Researcher: This site on adenosylcobinamide kinase/adenosylcobinamide-phosphate guanylyltransferase from Bacillales mixes hydrophobic side chains with charged ones, beside a glycine-containing loop. How can an antibody Fv cover the greasy surface while satisfying the polar groups?

The target sequence is: MHIFFGGAHNGKREYVKRLLGEKEAEWIEAGGLEKLPHPRRGTVVLAGMESYLSKNHSVEEEAVSDVMRFVDAADRDSLVLIITDIGRGIVPVDAHERWLRDTCGRLNQRLFKKAGRITRIWYGLAEEIR

The starting Fv is: VH: QVQLVQSGAEVKKPGASVKVSCKASGYTFTSDEIHWVRQAPGQGLEWMGYIIPVFGLTKYNEKFKGKATMTSDTSASTAYMELSSLRSDDTAVYYCARISEPKLTFAYWGQGTTVTVSS VL: DIVMTQSPSTLSASVGDRVTITCKASQSINKRLAWYQQKPGKAPKLLISDASKLQSGVPSRFSGSGSGTEFTLTISSLQPDDFATYFCQQYNNVLLTFGQGTKLEIK

A model of the two together, with the target as the first chain:
Amino acid sequence: MHIFFGGAHNGKREYVKRLLGEKEAEWIEAGGLEKLPHPRRGTVVLAGMESYLSKNHSVEEEAVSDVMRFVDAADRDSLVLIITDIGRGIVPVDAHERWLRDTCGRLNQRLFKKAGRITRIWYGLAEEIR
Amino acid sequence: QVQLVQSGAEVKKPGASVKVSCKASGYTFTSDEIHWVRQAPGQGLEWMGYIIPVFGLTKYNEKFKGKATMTSDTSASTAYMELSSLRSDDTAVYYCARISEPKLTFAYWGQGTTVTVSS
Amino acid sequence: DIVMTQSPSTLSASVGDRVTITCKASQSINKRLAWYQQKPGKAPKLLISDASKLQSGVPSRFSGSGSGTEFTLTISSLQPDDFATYFCQQYNNVLLTFGQGTKLEIK
Repeated sequence: MHIFFGGAHNGKREYVKRLLGEKEAEWIEAGGLEKLPHPRRGTVVLAGMESYLSKNHSVEEEAVSDVMRFVDAADRDSLVLIITDIGRGIVPVDAHERWLRDTCGRLNQRLFKKAGRITRIWYGLAEEIR
Repeated sequence: QVQLVQSGAEVKKPGASVKVSCKASGYTFTSDEIHWVRQAPGQGLEWMGYIIPVFGLTKYNEKFKGKATMTSDTSASTAYMELSSLRSDDTAVYYCARISEPKLTFAYWGQGTTVTVSS
Repeated sequence: DIVMTQSPSTLSASVGDRVTITCKASQSINKRLAWYQQKPGKAPKLLISDASKLQSGVPSRFSGSGSGTEFTLTISSLQPDDFATYFCQQYNNVLLTFGQGTKLEIK
């Protein structure tokens, strides 16, 4: 599993698209979905999990289980995750937004432990940190 | 508003270790990226690395690998840097600093922690 | 590593003077350069980012310019509060580096 992460608007999707080029991949933009689909075999890119969780969950355990079920069903050697670090900046006043930051933080810790590769994207730069 | 408060000055003997703390406080705190920067007496600034506490991810300047260990306790809003096998040339002021989104610049600095290594 | 070299190492000037401090990068860093002011016993203070963007609350007598490998910090009319050490910093890669500093002293 390869994770690409960074802050919002740092060019993560564009970088991954360029990296994959014309390679066949199932691209899943989760932010508009009510449920994660069963991943196809081969290369799968999952993006927008933060918006997906914000829309569809309010209990951390259920949110984490939902995403981990998808991750466990995918081909781990070919799975690409695009993760937005929403923990940056001023902590939100809204309780649901704070829950989302905390839930994404704990979920991302689990995902980073499972990842074979982690690439940070910032200001159009790519840094391989694992 | 946002403050980074570091632990007090330390005097150590060669071969010892020291753990410097950096506590974030203020109206709003975030588990953002915390950087460590050192300044030897009469010298310039030297970047040591960072930690992203929420992810437990660290990056070290190669010069400080094996010397420095960066950790955090997110429930206490505190980052730590431990220096091992201290030598006299580890004598410096050690700063924690927070990046200014979206740039890797530092608008928020701790007050510094002086570590003195002498026999 | 991107090496940042400042000149001069020490600058003596009087209140009211126009002063210029130069920072050179060993390779192009586009405009990814910051300037800091540091007074004795205190942490650095961010003055300028992106070579020329003044940080909020910094007096307008401070200005920055440059791109690529050569950058300048200018103080148009030196004030007593401006006697300090100044550092440039590049952030064009993840291995952040600083210039060695320029000490601005009262003449």

Modeller: All the structures and binding outcomes here are computed predictions, with no experimental measurement behind them. Numbering runs sequentially along each chain. Binder residues are marked VH or VL, and unmarked residues belong to the target.

Researcher: VH Leu104 rests against the target's Trp122. What happens with proline in place of VH Leu104?

Modeller: The mutant outperforms the start by a wide margin in silico and becomes the reference, the design that further swaps are built on and compared with. Proline keeps Trp122 and adds Tyr123, while VH Ser31, VH Phe55 and VH Lys59 gain contacts too. Its ring may hold the third VH loop in a shape that suits the aromatic pair.

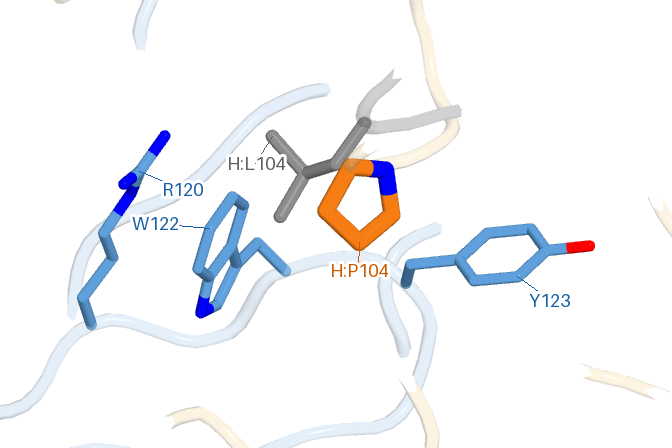
Proline in place of VH Leu104 near Arg120, Trp122 and Tyr123, with the old side chain gray, the new one orange and target residues blue. Dashes in these pictures mark polar contacts in a single prediction; a bond that most other predictions lack is treated as absent in the text.

Researcher: What about threonine in place of VH Phe55, isoleucine in place of VH Glu101 and serine in place of VH Pro102? The phenylalanine lies against Gly105, Asn108, Gln109 and Phe112, the glutamate forms a salt bridge with Arg88, and the proline touches Tyr123.

Modeller: Together they are predicted to be damaging, so the reference stays. The Fv docks differently, with isoleucine's backbone bonding to His2, serine bonding to Asp77 and Arg117, and threonine finding no stable partner. Losing aromatic packing and a charge pair together may undermine the original placement.

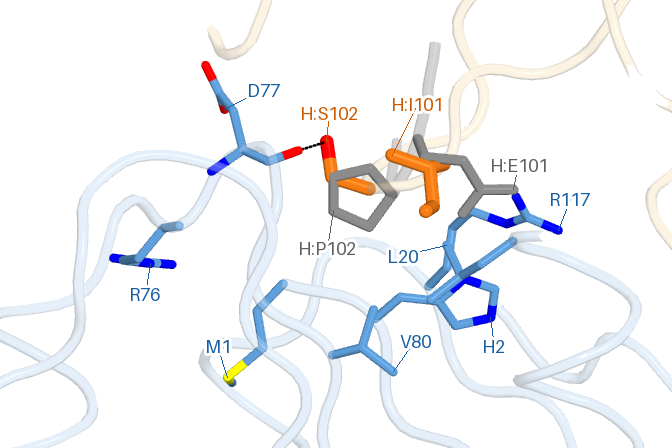
Serine in place of VH Pro102 and isoleucine in place of VH Glu101 near His2, Asp77 and Arg117, with the old binder overlaid on the mutant's pose.

Researcher: Take aspartate in place of VH Glu33, isoleucine in place of VH Val54 and glycine in place of VL Asn92. The glutamate pairs with Arg88 and Arg120, the valine's backbone bonds to Gln109, and the asparagine grazes Leu125.

Modeller: This set is expected to enhance affinity and becomes the reference. Aspartate pairs with Arg120 alone here, the other swapped positions keep their contacts, and VH Pro104 loses Tyr123. The shorter acid might fit better, but the contacts don't explain the gain, and no single swap can take credit.

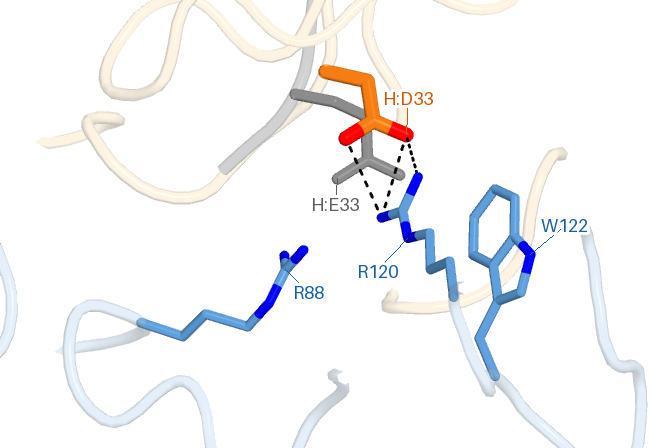
Aspartate in place of VH Glu33, with Arg88, Arg120 and Trp122.

Researcher: VL Tyr91 only brushes Leu125. How does alanine in place of VL Tyr91 fare?

Modeller: It underperforms in silico and is dropped. Alanine brushes Leu125 too, and VH Pro104 regains Tyr123, so the contacts offer no clear cause. The ring may support the neighbouring binder loops.

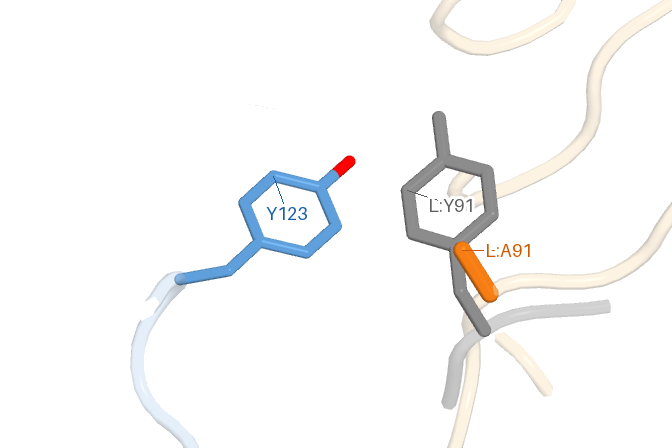
Alanine in place of VL Tyr91, beside Tyr123.

Researcher: And arginine in place of VL Gly92, which sits at the fringe of Leu125?

Modeller: That is expected to reduce affinity, so glycine stays. Arginine makes the same marginal contact, and VH Pro104 again reaches Tyr123. Perhaps a bulky charge without a partner costs more than it returns.

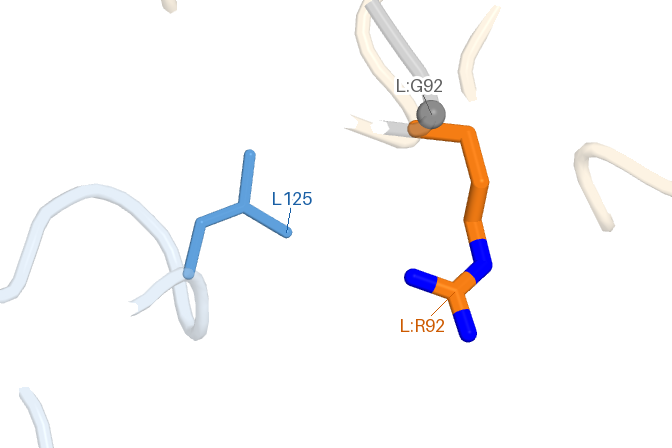
Arginine in place of VL Gly92, beside Leu125.

Researcher: Consider tyrosine in place of VH Asp32, phenylalanine in place of VH Tyr50 and leucine in place of VH Ile54. The aspartate skims Arg88, VH Tyr50 hydrogen-bonds to Arg120 and Glu127 while touching Trp122, and the isoleucine's backbone bonds to Gln109.

Modeller: The combination is predicted to be tolerated, with no clear change, and the reference stands. The new tyrosine meets Gly89, VH Thr28 reaches Val91, and VH Ser31 trades its Arg88 bond for bonds to Gly89 and Arg101. Leucine keeps the Gln109 bond. Phenylalanine still touches Arg120 and Glu127 but has no hydroxyl to bond with, and VH Lys59 loses Ile129. Gains and losses may cancel.

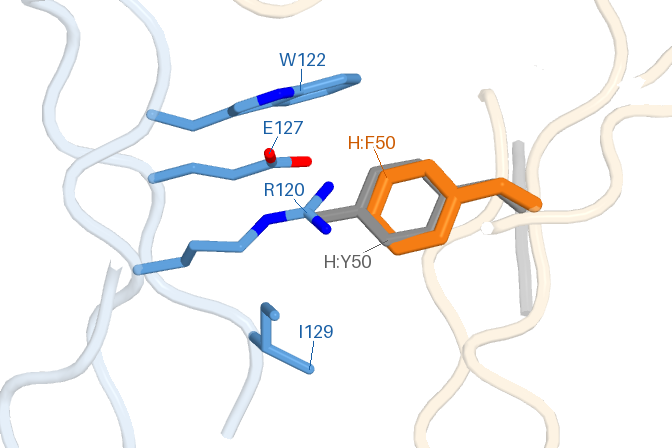
Phenylalanine in place of VH Tyr50, among Arg120, Trp122, Glu127 and Ile129.

Researcher: VH Leu57 nestles among Phe5, Phe112 and Ile129. What does lysine in place of VH Leu57 do?

Modeller: A large loss of affinity is predicted, and leucine stays. Lysine retains only Ile129 and the Fv shifts, pulling VH Ile52 off Phe5, VH Ile54 off Gln109 and VH Phe55 off Asn108. This hydrophobic patch probably cannot compensate a charge for the water it would shed.

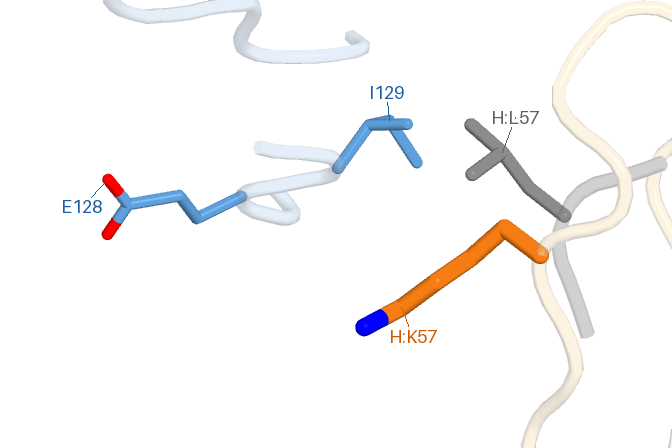
Lysine in place of VH Leu57 near Glu128 and Ile129, with the old binder overlaid on the mutant's pose.

Researcher: Suppose we have leucine in place of VH Tyr50, glutamine in place of VH Leu57 and tryptophan in place of VL Asn93. The tyrosine engages Arg120, Trp122 and Glu127, VH Leu57 fills that patch, and the asparagine hardly reaches Leu125.

Modeller: The mutant badly underperforms in silico and is set aside. Its placement is too uncertain for new contacts to be described. Removing the tyrosine's hydrogen bonds while putting a polar group in the patch could be responsible, though the tryptophan may also contribute.

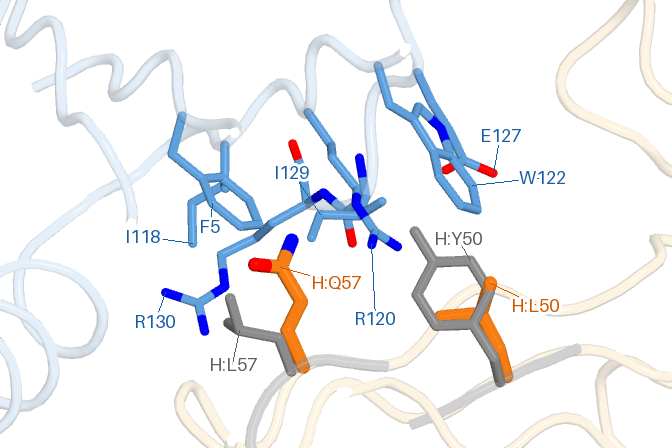
Glutamine in place of VH Leu57 and leucine in place of VH Tyr50, overlaid on the reference pose near Phe5, Arg120, Trp122, Glu127 and Ile129.

Researcher: What of serine in place of VH Asp32, which skims Arg88?

Modeller: It is predicted to be neutral, leaving the reference unchanged. Serine skims Arg88 as well, VH Pro104 gains Tyr123, and VH Ser31 loses its backbone bond to Arg88. The negative charge seems to contribute little here.

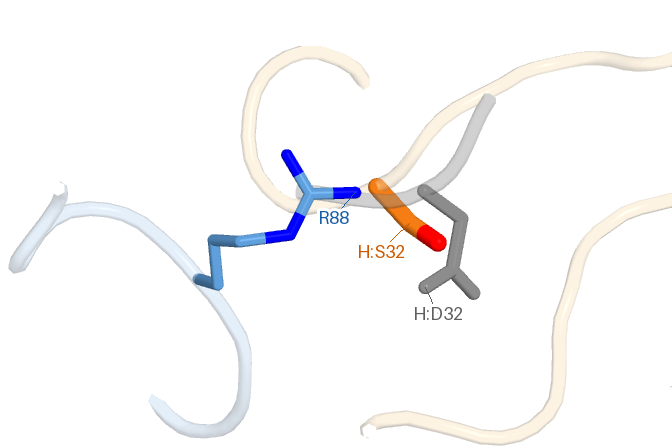
Serine in place of VH Asp32, beside Arg88.

Researcher: And tyrosine in place of VH Asp32 by itself, starting from that same faint Arg88 contact?

Modeller: This swap is predicted to be advantageous and enters the reference. The ring lies on Gly89, VH Thr28 meets Val91, and VH Ser31 exchanges its Arg88 bond for bonds to Arg101 and the Gly89 backbone. Glycine leaves the backbone exposed, which probably suits a flat ring. This suggests that the accompanying swaps at VH positions 50 and 54, singly or together, offset the benefit in the earlier mutant.

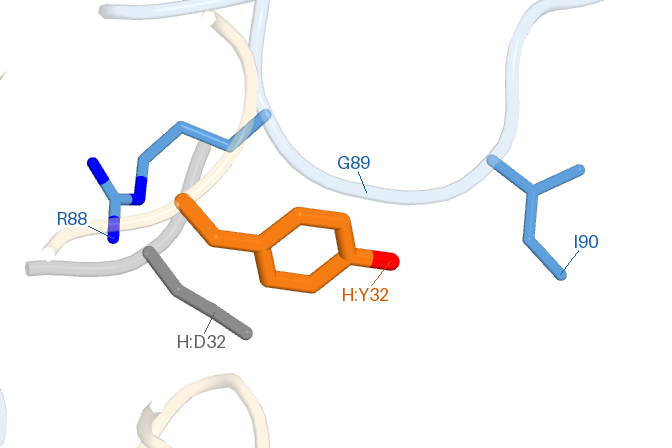
Tyrosine in place of VH Asp32, with Arg88, Gly89 and Ile90.

Researcher: How about glutamate in place of VH Asp33, isoleucine in place of VH Phe55 and methionine in place of VH Pro104? The aspartate now pairs with Arg88 and Arg120, the phenylalanine covers Asn108, Gln109 and Phe112, and the proline touches Trp122 and Tyr123.

Modeller: They are expected to reduce affinity sharply, and none is kept. Glutamate preserves the salt bridges, but isoleucine holds only Phe112 and methionine only Trp122. Despite some new contacts elsewhere, VH Tyr50 loses its Arg120 bond and VH Ser31 its Gly89 bond. Thinner packing is a plausible cause, though the swaps cannot be separated.

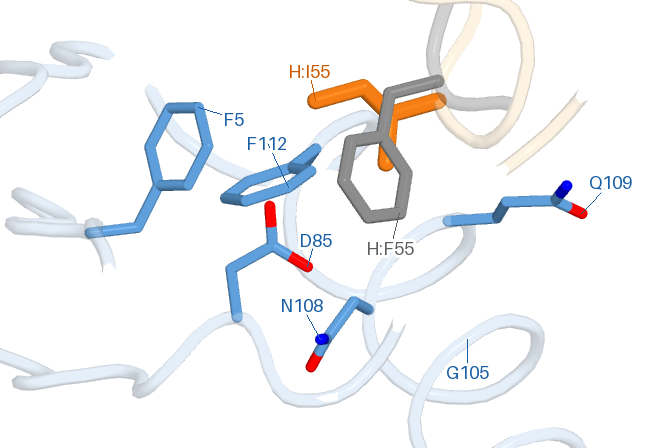
Isoleucine in place of VH Phe55, near Phe5, Asn108, Gln109 and Phe112.

Researcher: Take threonine in place of VH Ser31, aspartate in place of VH Tyr32 and phenylalanine in place of VH Glu101. The serine bonds to Gly87, Gly89 and Arg101, the tyrosine covers Gly89, and the glutamate pairs with Arg88.

Modeller: The set is predicted to be severely damaging, so the reference holds. Threonine bonds to Asp85, aspartate forms a salt bridge with Arg88, and phenylalanine merely leans on that arginine. VH Thr28 loses Val91 and VH Leu57 loses Ile118. The new charge pair apparently cannot make up for the altered fit along the target loop.

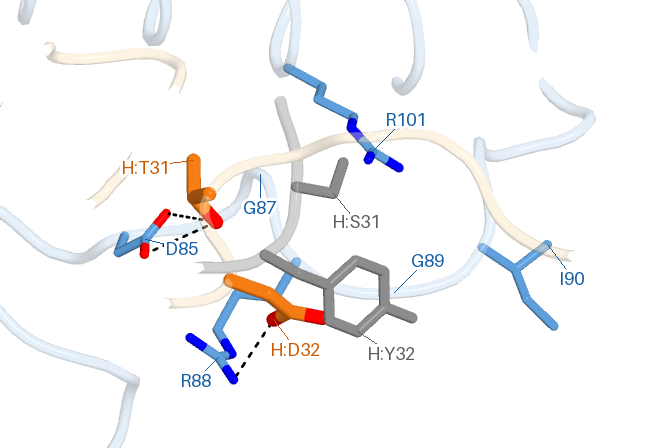
Threonine in place of VH Ser31 and aspartate in place of VH Tyr32, near Asp85, Gly87, Arg88, Gly89 and Arg101.

Researcher: VH Leu57 now touches Phe5, Phe112, Ile118 and Ile129. What follows from aspartate in place of VH Leu57?

Modeller: In silico it underperforms by a long way and is not kept. Aspartate gains a salt bridge with Arg130 but retains only Ile129 from the patch, and contacts with Gly89 and Val91 rearrange or disappear. Since either charge fares poorly here, lost hydrophobic packing is the likely common cause.

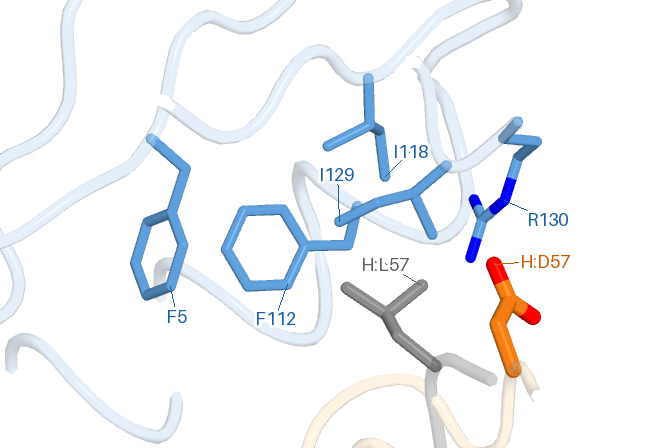
Aspartate in place of VH Leu57, with Phe5, Phe112, Ile118, Ile129 and Arg130.

Researcher: And histidine in place of VH Ser31, which touches Arg88 and bonds to Gly87, Gly89 and Arg101?

Modeller: Lower affinity is expected, so serine stays. Histidine bonds to Asp85 and, through its backbone, to Arg88, but the serine's bonds disappear and VH Thr28 leaves Val91. The larger side chain probably changes how the loops meet.

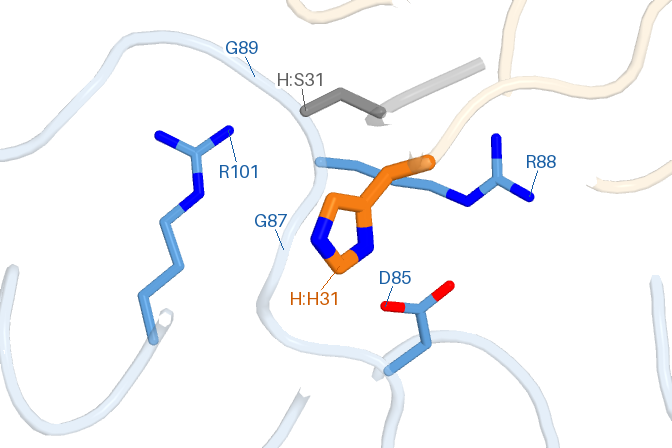
Histidine in place of VH Ser31, with Asp85, Gly87, Arg88, Gly89 and Arg101.

Researcher: Which design comes out best overall?

Modeller: The one carrying VH Tyr32, VH Asp33, VH Ile54, VH Pro104 and VL Gly92. It far outperforms the start in silico, and its interface is predicted with confidence.

Its sequence is: VH: QVQLVQSGAEVKKPGASVKVSCKASGYTFTSYDIHWVRQAPGQGLEWMGYIIPIFGLTKYNEKFKGKATMTSDTSASTAYMELSSLRSDDTAVYYCARISEPKPTFAYWGQGTTVTVSS VL: DIVMTQSPSTLSASVGDRVTITCKASQSINKRLAWYQQKPGKAPKLLISDASKLQSGVPSRFSGSGSGTEFTLTISSLQPDDFATYFCQQYGNVLLTFGQGTKLEIK

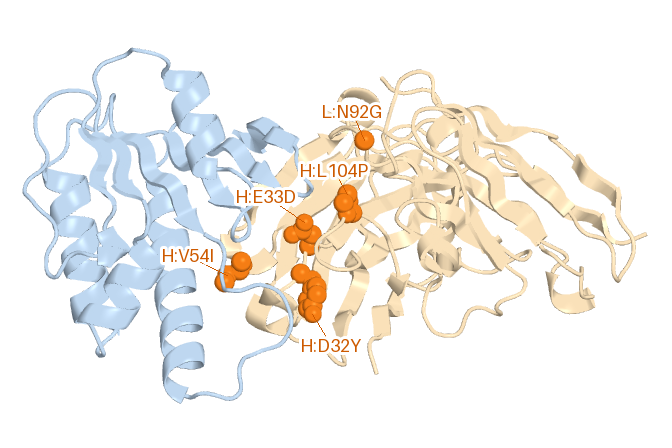
The whole final complex, with the target pale blue, the binder pale orange and side chains that differ from the start as orange spheres.

Researcher: So what does this target want from a binder?

Modeller: The predictions favor an interface carried mainly by VH. Single swaps support proline at VH 104 against Trp122 and Tyr123, tyrosine at VH 32 over Gly89, a small hydrogen-bonding serine at VH 31, and hydrophobic leucine at VH 57 among Phe5, Phe112, Ile118 and Ile129.

Contacts and combined swaps suggest, less firmly, an aromatic ring at VH 55 against the helix bearing Phe112, tyrosine at VH 50 bonding to Arg120 and Glu127, and acids at VH 33 and VH 101 facing the arginines of the site. On VL, the predictions prefer tyrosine to alanine at 91 and glycine to arginine at 92, even though direct contact is limited. They argue against enlarging VH Ser31 and, most strongly, against a charge at VH 57, even one that finds a salt bridge.